# Minibinder variants against UPF0235 protein D3876_05200

The target is UPF0235 protein D3876_05200 from Sphingomonas; the sequence shown may be one domain of it.

Target sequence: MAVWRADAKGITVSVRVTPRASRDAVLEPKGGWLPVRLRAPPVEGAANGALVRFLASALDLPRRDVMIRSGEAARLKHVRLEGDPERLAEALERLYRASP

Starting binder, a minibinder of 91 residues and the first reference: LFAKISKALELNKKINELIAIVNFLEAEKEEIESKFGGDKEGKKAAKDIDKIQNSIFDVLDVLEDKQSSTKKEVEKEASEDIVKALNYALQ

Structures and outcomes alike are computed here: a model predicts each interface and scores it, and nothing has been measured.

1. The first variant carries Q53Y, in helix 2 of the binder. In the reference, Gln53 only grazes target Leu76, a hydrophobic residue at the edge of the site. The substitution is predicted to be harmful, by a plain margin, and the reference stays as it is. Tyr53 has no well-defined position in the model, so the larger aromatic ring seems not to find a settled place beside Leu76, though the contacts say no more than that.

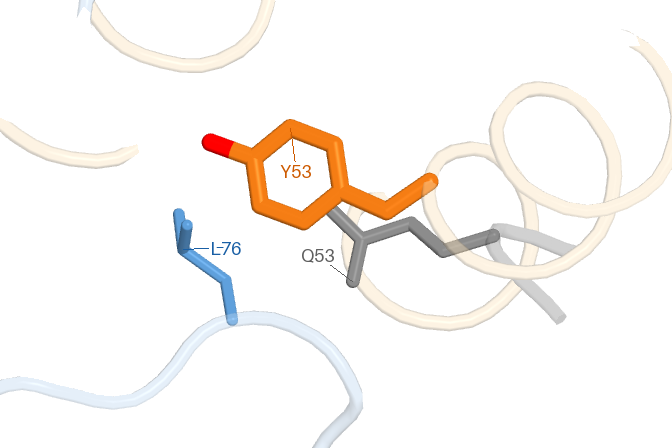
Close-up of Q53Y, with the old side chain in gray, the new one in orange and target Leu76 in blue. Dashes in these pictures mark polar contacts in a single prediction; the discussion ignores those that don't recur across predictions.

2. N16E changes a residue in helix 1 of the binder. Asn16 lies at the margin of the interface, where it makes slight contact with target Lys30. The variant is predicted to be tolerated, ranking about level with the reference, which is kept. Glu16 touches Lys30 as lightly as Asn16 does. An acid near a lysine could in principle form a salt bridge, but none appears in the model, which may be why the added charge brings no gain.

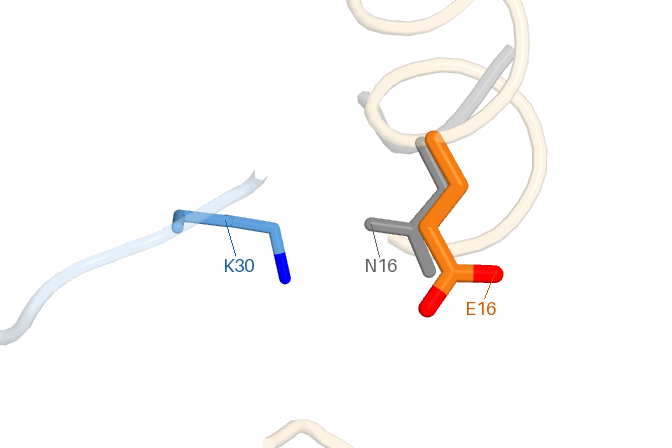
Close-up of N16E, showing the old side chain in gray, the new one in orange and target Lys30 in blue.

3. L90F is a substitution near the end of the binder, in helix 3. Leu90 makes only marginal contact with target Lys30. The prediction calls the change harmless, with no real difference from the reference, and the reference does not move. Phe90 is larger and aromatic, yet its contact with Lys30 is just as slight, so this edge of the interface appears to gain little from extra bulk.

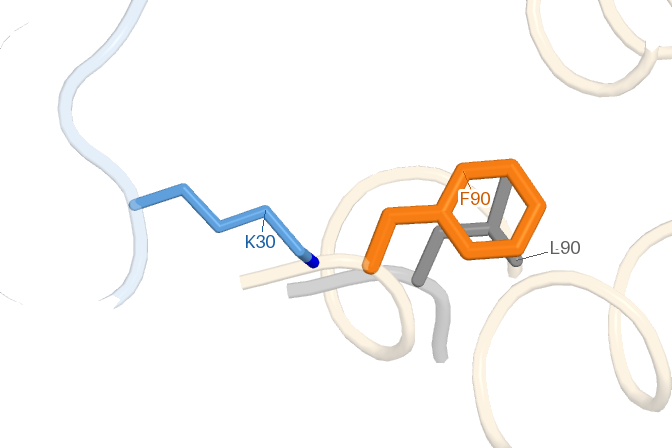
Close-up of L90F, with the old side chain in gray, the new one in orange and target Lys30 in blue.

4. E64K reverses a charge in helix 2 of the binder. Glu64 forms a salt bridge with target Arg16. In silico the variant underperforms the reference by a large margin, and Glu64 is retained. The model gives Lys64 no reliable placement, and the salt bridge is gone. The likely reason is charge: lysine and arginine are both positive, so an attraction is replaced by a probable repulsion.

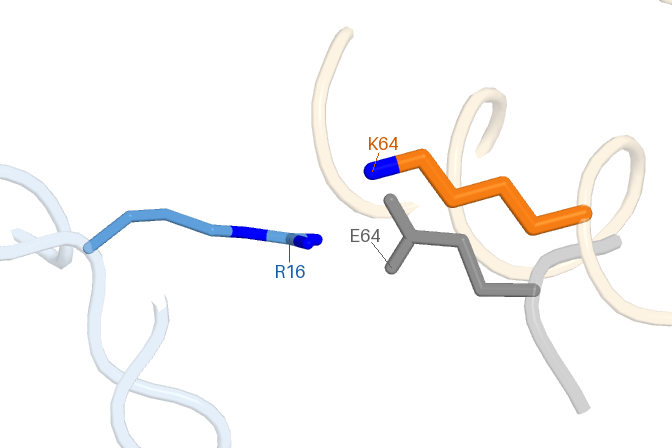
Close-up of E64K, with the old side chain in gray, the new one in orange and target Arg16 in blue.

5. F57N replaces an aromatic residue in the middle of helix 2 with a polar one. Phe57 lies against three target residues, Arg16, Arg75 and Leu76. The substitution is predicted to be severely damaging, and the reference keeps Phe57. Asn57 is not confidently positioned in the model. Asparagine is both smaller and more polar than phenylalanine, and either difference could cost the hydrophobic contact; this variant alone cannot separate them.

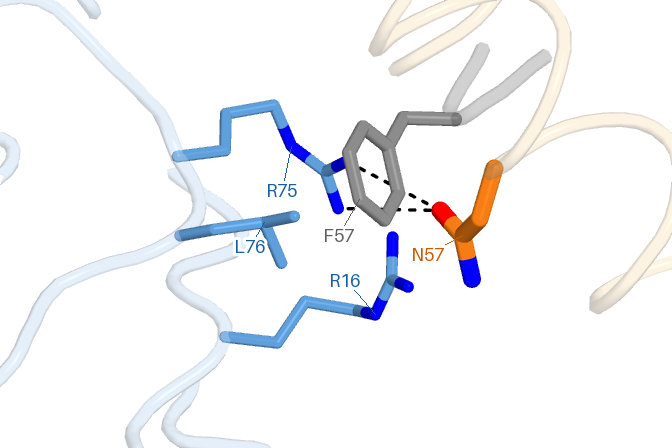
Close-up of F57N, with the old side chain in gray, the new one in orange and target Arg16, Arg75 and Leu76 in blue.

6. D61K is another charge reversal in helix 2, one turn along from position 57. Asp61 forms salt bridges with two target residues, Arg16 and Arg75. The variant comes out clearly behind in the prediction, so Asp61 stays in the reference. Lys61 now rests against target Thr18 and brings its positive charge close to target Arg37. Elsewhere, the binder's Val22 picks up a contact with target Leu76, which does not rescue the variant. Losing two charge pairs and placing like charges together probably accounts for the result.

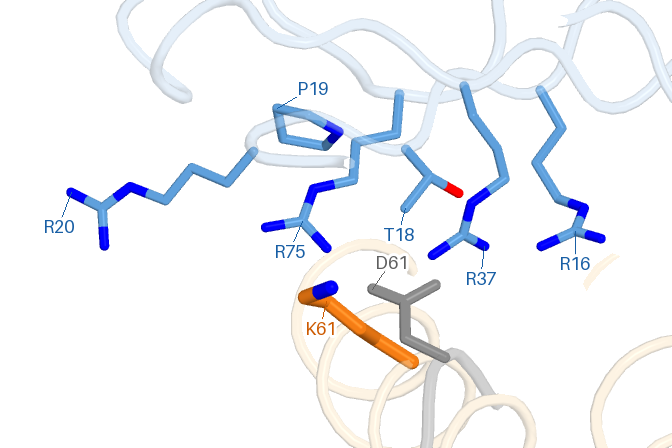
Close-up of D61K, with the old side chain in gray, the new one in orange and target Arg16, Thr18, Pro19, Arg20, Arg37 and Arg75 in blue.

7. F57L returns to position 57 in helix 2, where Phe57 of the reference covers target Arg16, Arg75 and Leu76. This variant is predicted to be advantageous, by a plain margin, and becomes the new reference, with Leu57 carried forward. Leu57 keeps contact with the same three target residues. In addition, the binder's Asp61 now also sits against target Thr18, and the backbone of Leu90 forms a hydrogen bond with target Lys30. Leucine is close to asparagine in size but is hydrophobic, which suggests that polarity was the main trouble with F57N. Why leucine should surpass phenylalanine is less clear from the contacts.

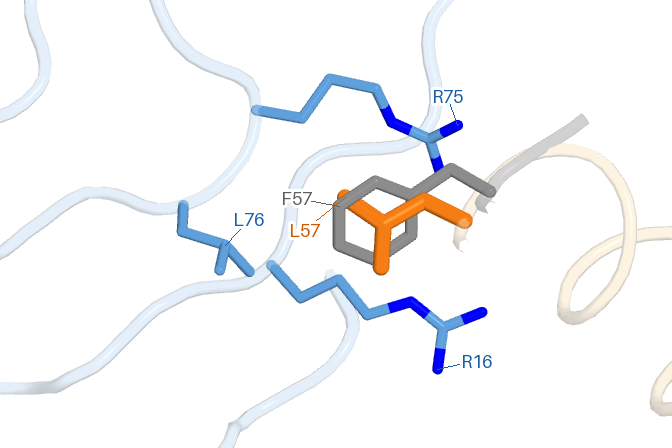
Close-up of F57L, with the old side chain in gray, the new one in orange and target Arg16, Arg75 and Leu76 in blue.

8. E64K is tried on the new reference, which carries Leu57. Glu64 still holds its salt bridge with target Arg16. The substitution is expected to hurt badly in this setting too, and the reference is unchanged. As in the earlier background, Lys64 lacks a dependable position and the salt bridge disappears. The same inference applies: a positive side chain is poorly matched to Arg16, whichever hydrophobic residue occupies position 57.

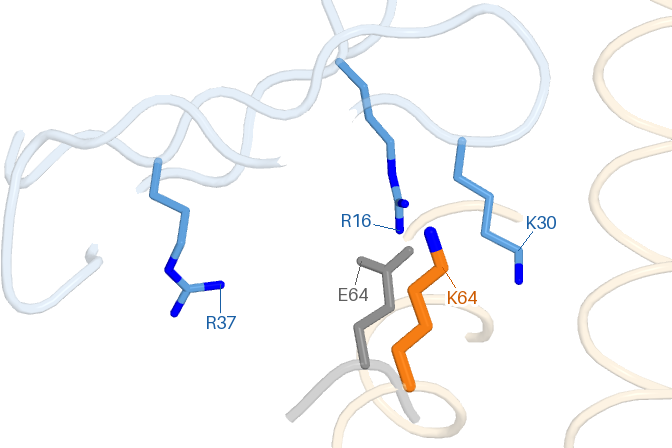
Close-up of E64K on the reference with Leu57, with the old side chain in gray, the new one in orange and target Arg16, Lys30 and Arg37 in blue.

9. I19Y exchanges an aliphatic residue in helix 1 for an aromatic one that also bears a hydroxyl group. Ile19 sits against target Lys30 and Gly31, in a loop. The variant outperforms the reference in silico by a plain margin and takes its place, so Tyr19 joins Leu57. Tyr19 keeps both earlier contacts, reaches target Trp33 and forms a hydrogen bond with target Arg16. The binder's Asn16 also gains a hydrogen bond with Lys30. A side chain that is both large and able to hydrogen bond probably suits this mixed patch better than isoleucine does.

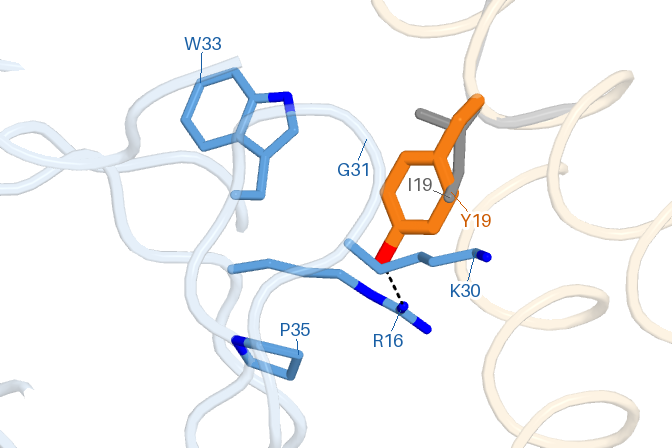
Close-up of I19Y, with the old side chain in gray, the new one in orange and target Arg16, Lys30, Gly31, Trp33 and Pro35 in blue.

10. Y19E tests an acid at the same position in helix 1. Tyr19 of the reference hydrogen bonds with target Arg16 and lies against Lys30, Gly31 and Trp33. The change is predicted to be clearly harmful, and Tyr19 remains. Glu19 does form a salt bridge with Lys30, but it no longer contacts Arg16, Gly31 or Trp33. Three binder contacts with Lys30 also vanish: a hydrogen bond from Asn12, the packing of Ile15 and the backbone hydrogen bond of Leu90. One new charge pair apparently does not repay the loss of the broad aromatic surface.

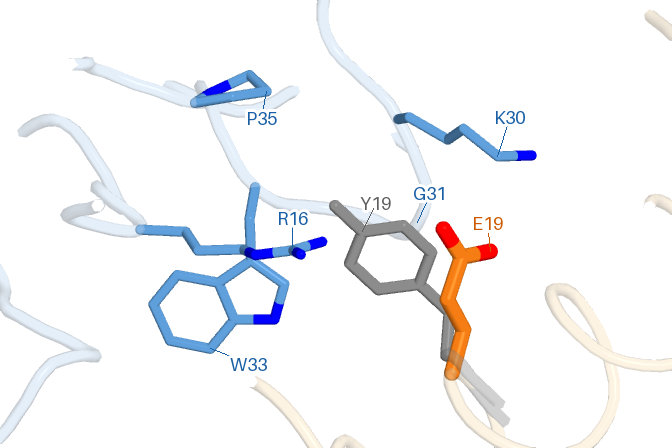
Close-up of Y19E, with the old side chain in gray, the new one in orange and target Arg16, Lys30, Gly31, Trp33 and Pro35 in blue.

11. L60E places an acid in helix 2, near others that already face the target's arginines. Leu60 has only a glancing contact with target Arg16. The variant plainly comes out behind in the prediction, and Leu60 is kept. Glu60 gains a salt bridge with Arg16 and lies against it, but the binder's Glu64 loses its own salt bridge with that same arginine. The new acid therefore seems to displace an existing charge pair rather than add to it.

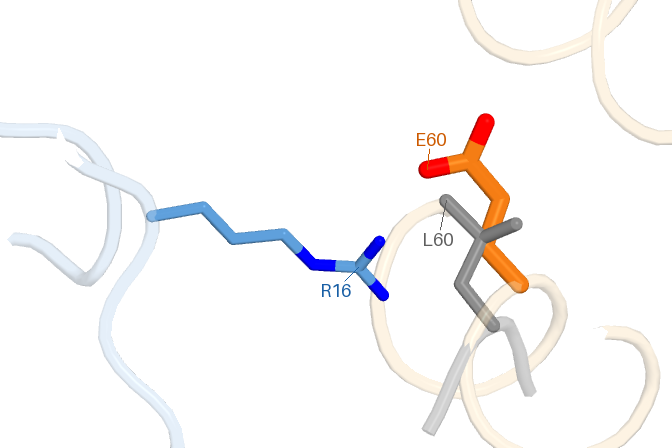
Close-up of L60E, with the old side chain in gray, the new one in orange and target Arg16 in blue.

12. N23W puts a large aromatic residue in helix 1. The side chain of Asn23 makes two hydrogen bonds, one to the backbone of target Gly31 and one to target Trp33. The substitution is predicted to be damaging by a large margin, and the reference retains Asn23. Trp23 still hydrogen bonds to the backbone of Gly31 and now rests on target Met1, Gly32 and Trp33, but its hydrogen bond with Trp33 is lost. So are those of the binder's Asn16 with Lys30 and Asp61 with Thr18. The extra bulk may disturb the closely fitted surroundings.

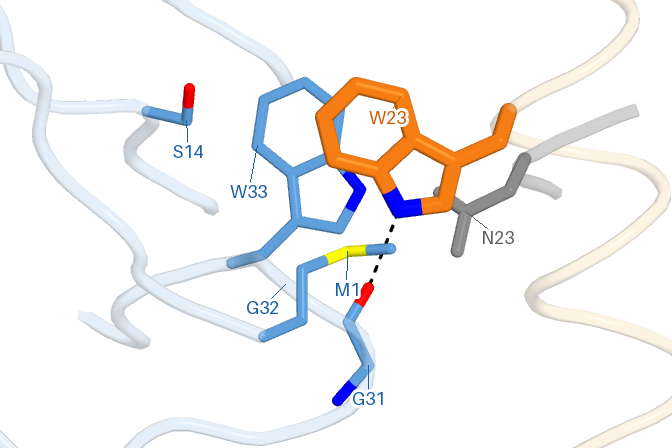
Close-up of N23W, with the old side chain in gray, the new one in orange and target Met1, Ser14, Gly31, Gly32 and Trp33 in blue.

13. S79P falls in a loop of the binder, away from the interface. Ser79 has no lasting contact with the target. The variant is predicted to be harmless, about equal to the reference, which carries on unaltered. Pro79 makes no lasting contact either, so a neutral result is consistent with its position.

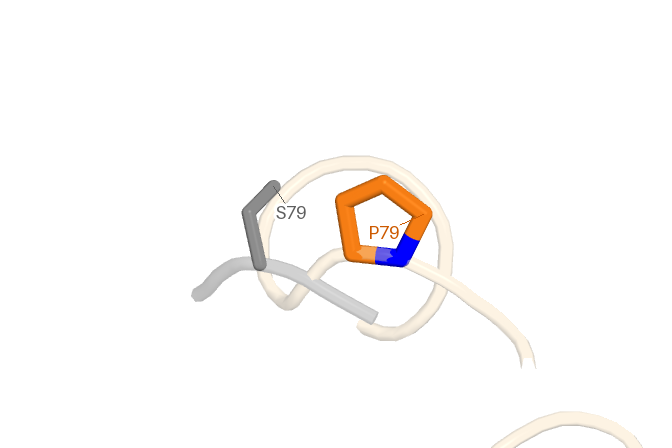
Close-up of S79P, with the old side chain in gray and the new one in orange; no target residue is close enough to be drawn.

14. N12D adds a negative charge in helix 1. Asn12 forms a hydrogen bond with target Lys30. The substitution is predicted to be tolerated, with no meaningful shift either way, and Asn12 remains in the reference. Asp12 replaces the hydrogen bond with a salt bridge to the same lysine. The charges match, but one polar contact is simply traded for another, which may explain the level result.

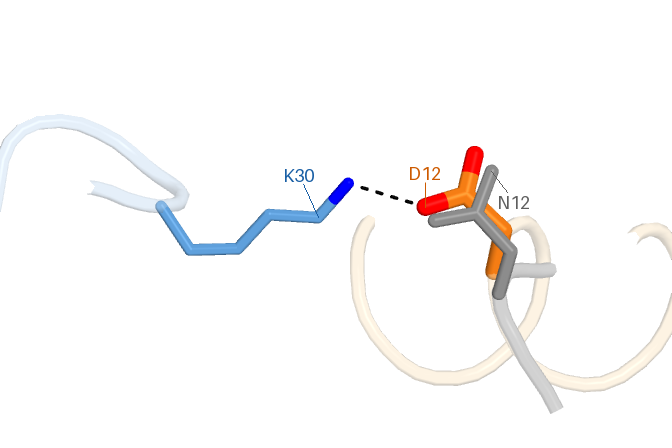
Close-up of N12D, with the old side chain in gray, the new one in orange and target Lys30 in blue.

15. L60V trims a hydrophobic side chain in helix 2. Leu60 lightly touches target Arg16. The variant underperforms in silico by a plain margin, so Leu60 stays. Val60 touches Arg16 just as lightly, and no other contact is seen to change. The contacts do not explain this result.

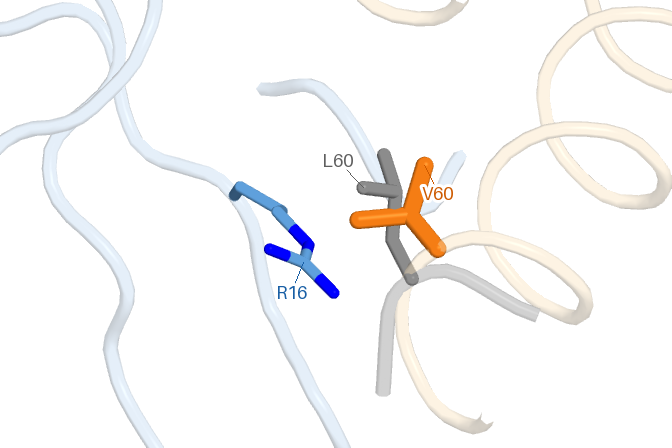
Close-up of L60V, with the old side chain in gray, the new one in orange and target Arg16 in blue.

16. N23D changes little in size but introduces a negative charge in helix 1. Asn23 hydrogen bonds to the backbone of target Gly31 and to target Trp33. The variant is expected to hurt, and by a large margin; the reference keeps Asn23. Asp23 retains the hydrogen bond with Trp33 but loses the one to Gly31, while the backbone of the binder's Leu57 gains a hydrogen bond with target Arg75. N23W lost the other member of the pair, so both results fit a need for the two hydrogen bonds together.

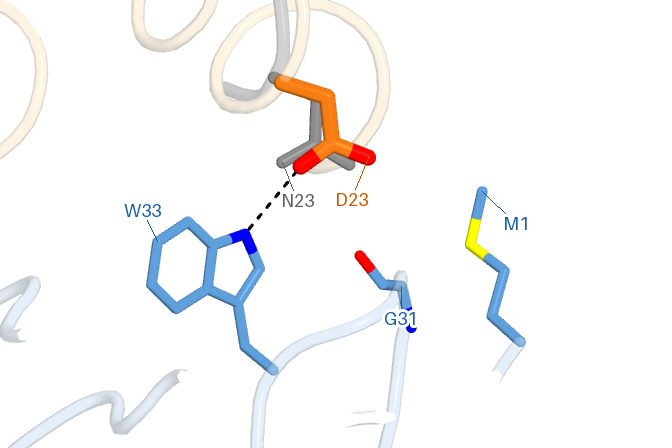
Close-up of N23D, with the old side chain in gray, the new one in orange and target Met1, Gly31 and Trp33 in blue.

17. Q53L brings a hydrophobic residue to position 53 in helix 2. In the current reference, Gln53 lies against target Leu76. The substitution is predicted to be helpful, by a plain margin, and Leu53 is carried forward into the new reference. Leu53 keeps the contact with Leu76. The binder's Glu26 now touches Leu76 as well, and its Glu30 hydrogen bonds with target His78, whereas Asn16 loses its hydrogen bond with Lys30 and Asn54 its contact with Arg75. A hydrophobic side chain is the more natural partner for Leu76, which probably favors leucine over glutamine.

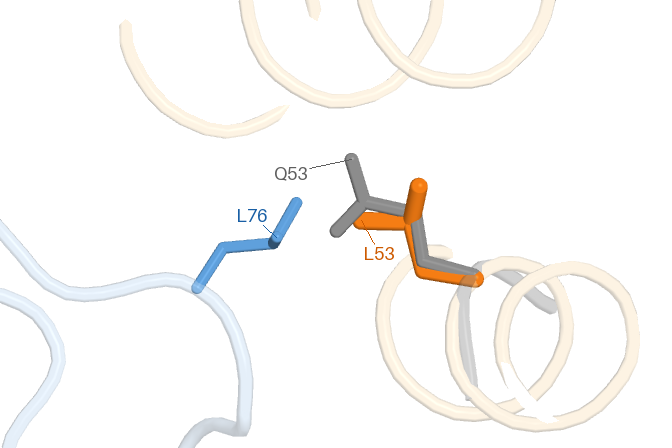
Close-up of Q53L, with the old side chain in gray, the new one in orange and target Leu76 in blue.

The overall best design is therefore the start with I19Y/Q53L/F57L, and it is predicted to be far better than the starting binder.

Final binder: LFAKISKALELNKKINELYAIVNFLEAEKEEIESKFGGDKEGKKAAKDIDKILNSILDVLDVLEDKQSSTKKEVEKEASEDIVKALNYALQ

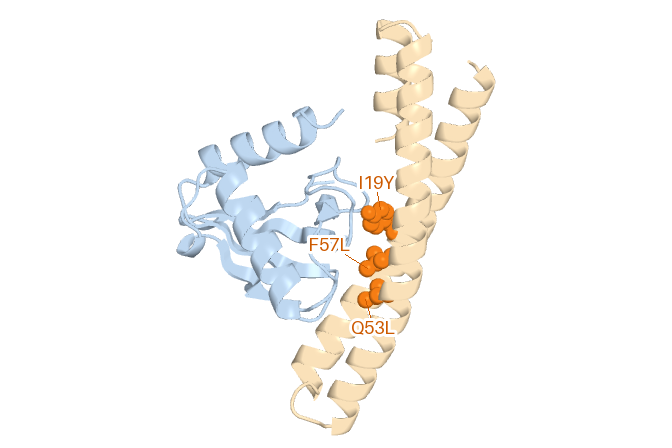
The whole final complex, with the target in pale blue, the binder in pale orange and the side chains that differ from the start as orange spheres.

## What this target wants from a binder

The predictions favor a two-helix surface that combines acids, a small hydrophobic patch and one well-placed aromatic residue. In helix 2, Asp58, Asp61, Glu64 and Asp65 pair with target Arg16, Arg37 and Arg75. Lysine is predicted to be harmful at 61 and strongly so at 64, in both backgrounds tried; positions 58 and 65 are untested.

Positions 53 and 57 face target Leu76 and do best with leucine. Asparagine is strongly disfavored at 57, and tyrosine is disfavored at 53, although that was tested only in the starting design. Position 60 also favors leucine over valine or glutamate, despite its slight contact.

In helix 1, position 19 favors tyrosine, which spans Arg16, Lys30, Gly31 and Trp33. Position 23 favors asparagine, whose two hydrogen bonds neither tryptophan nor aspartate reproduces.

The arginines and lysine of this site do not make every added acid useful. Glutamate at 19 or 60 and aspartate at 23 are predicted to hurt, while acids at 12 and 16 change little. Nor is a larger aromatic side chain a general remedy: it helps at 19, makes no difference at 90 and is harmful at 23 and 53. The predictions favor keeping the existing charge pairs, matching Leu76 with leucine, and spending few changes on the edge positions 12, 16 and 90, where the substitutions tried are neutral.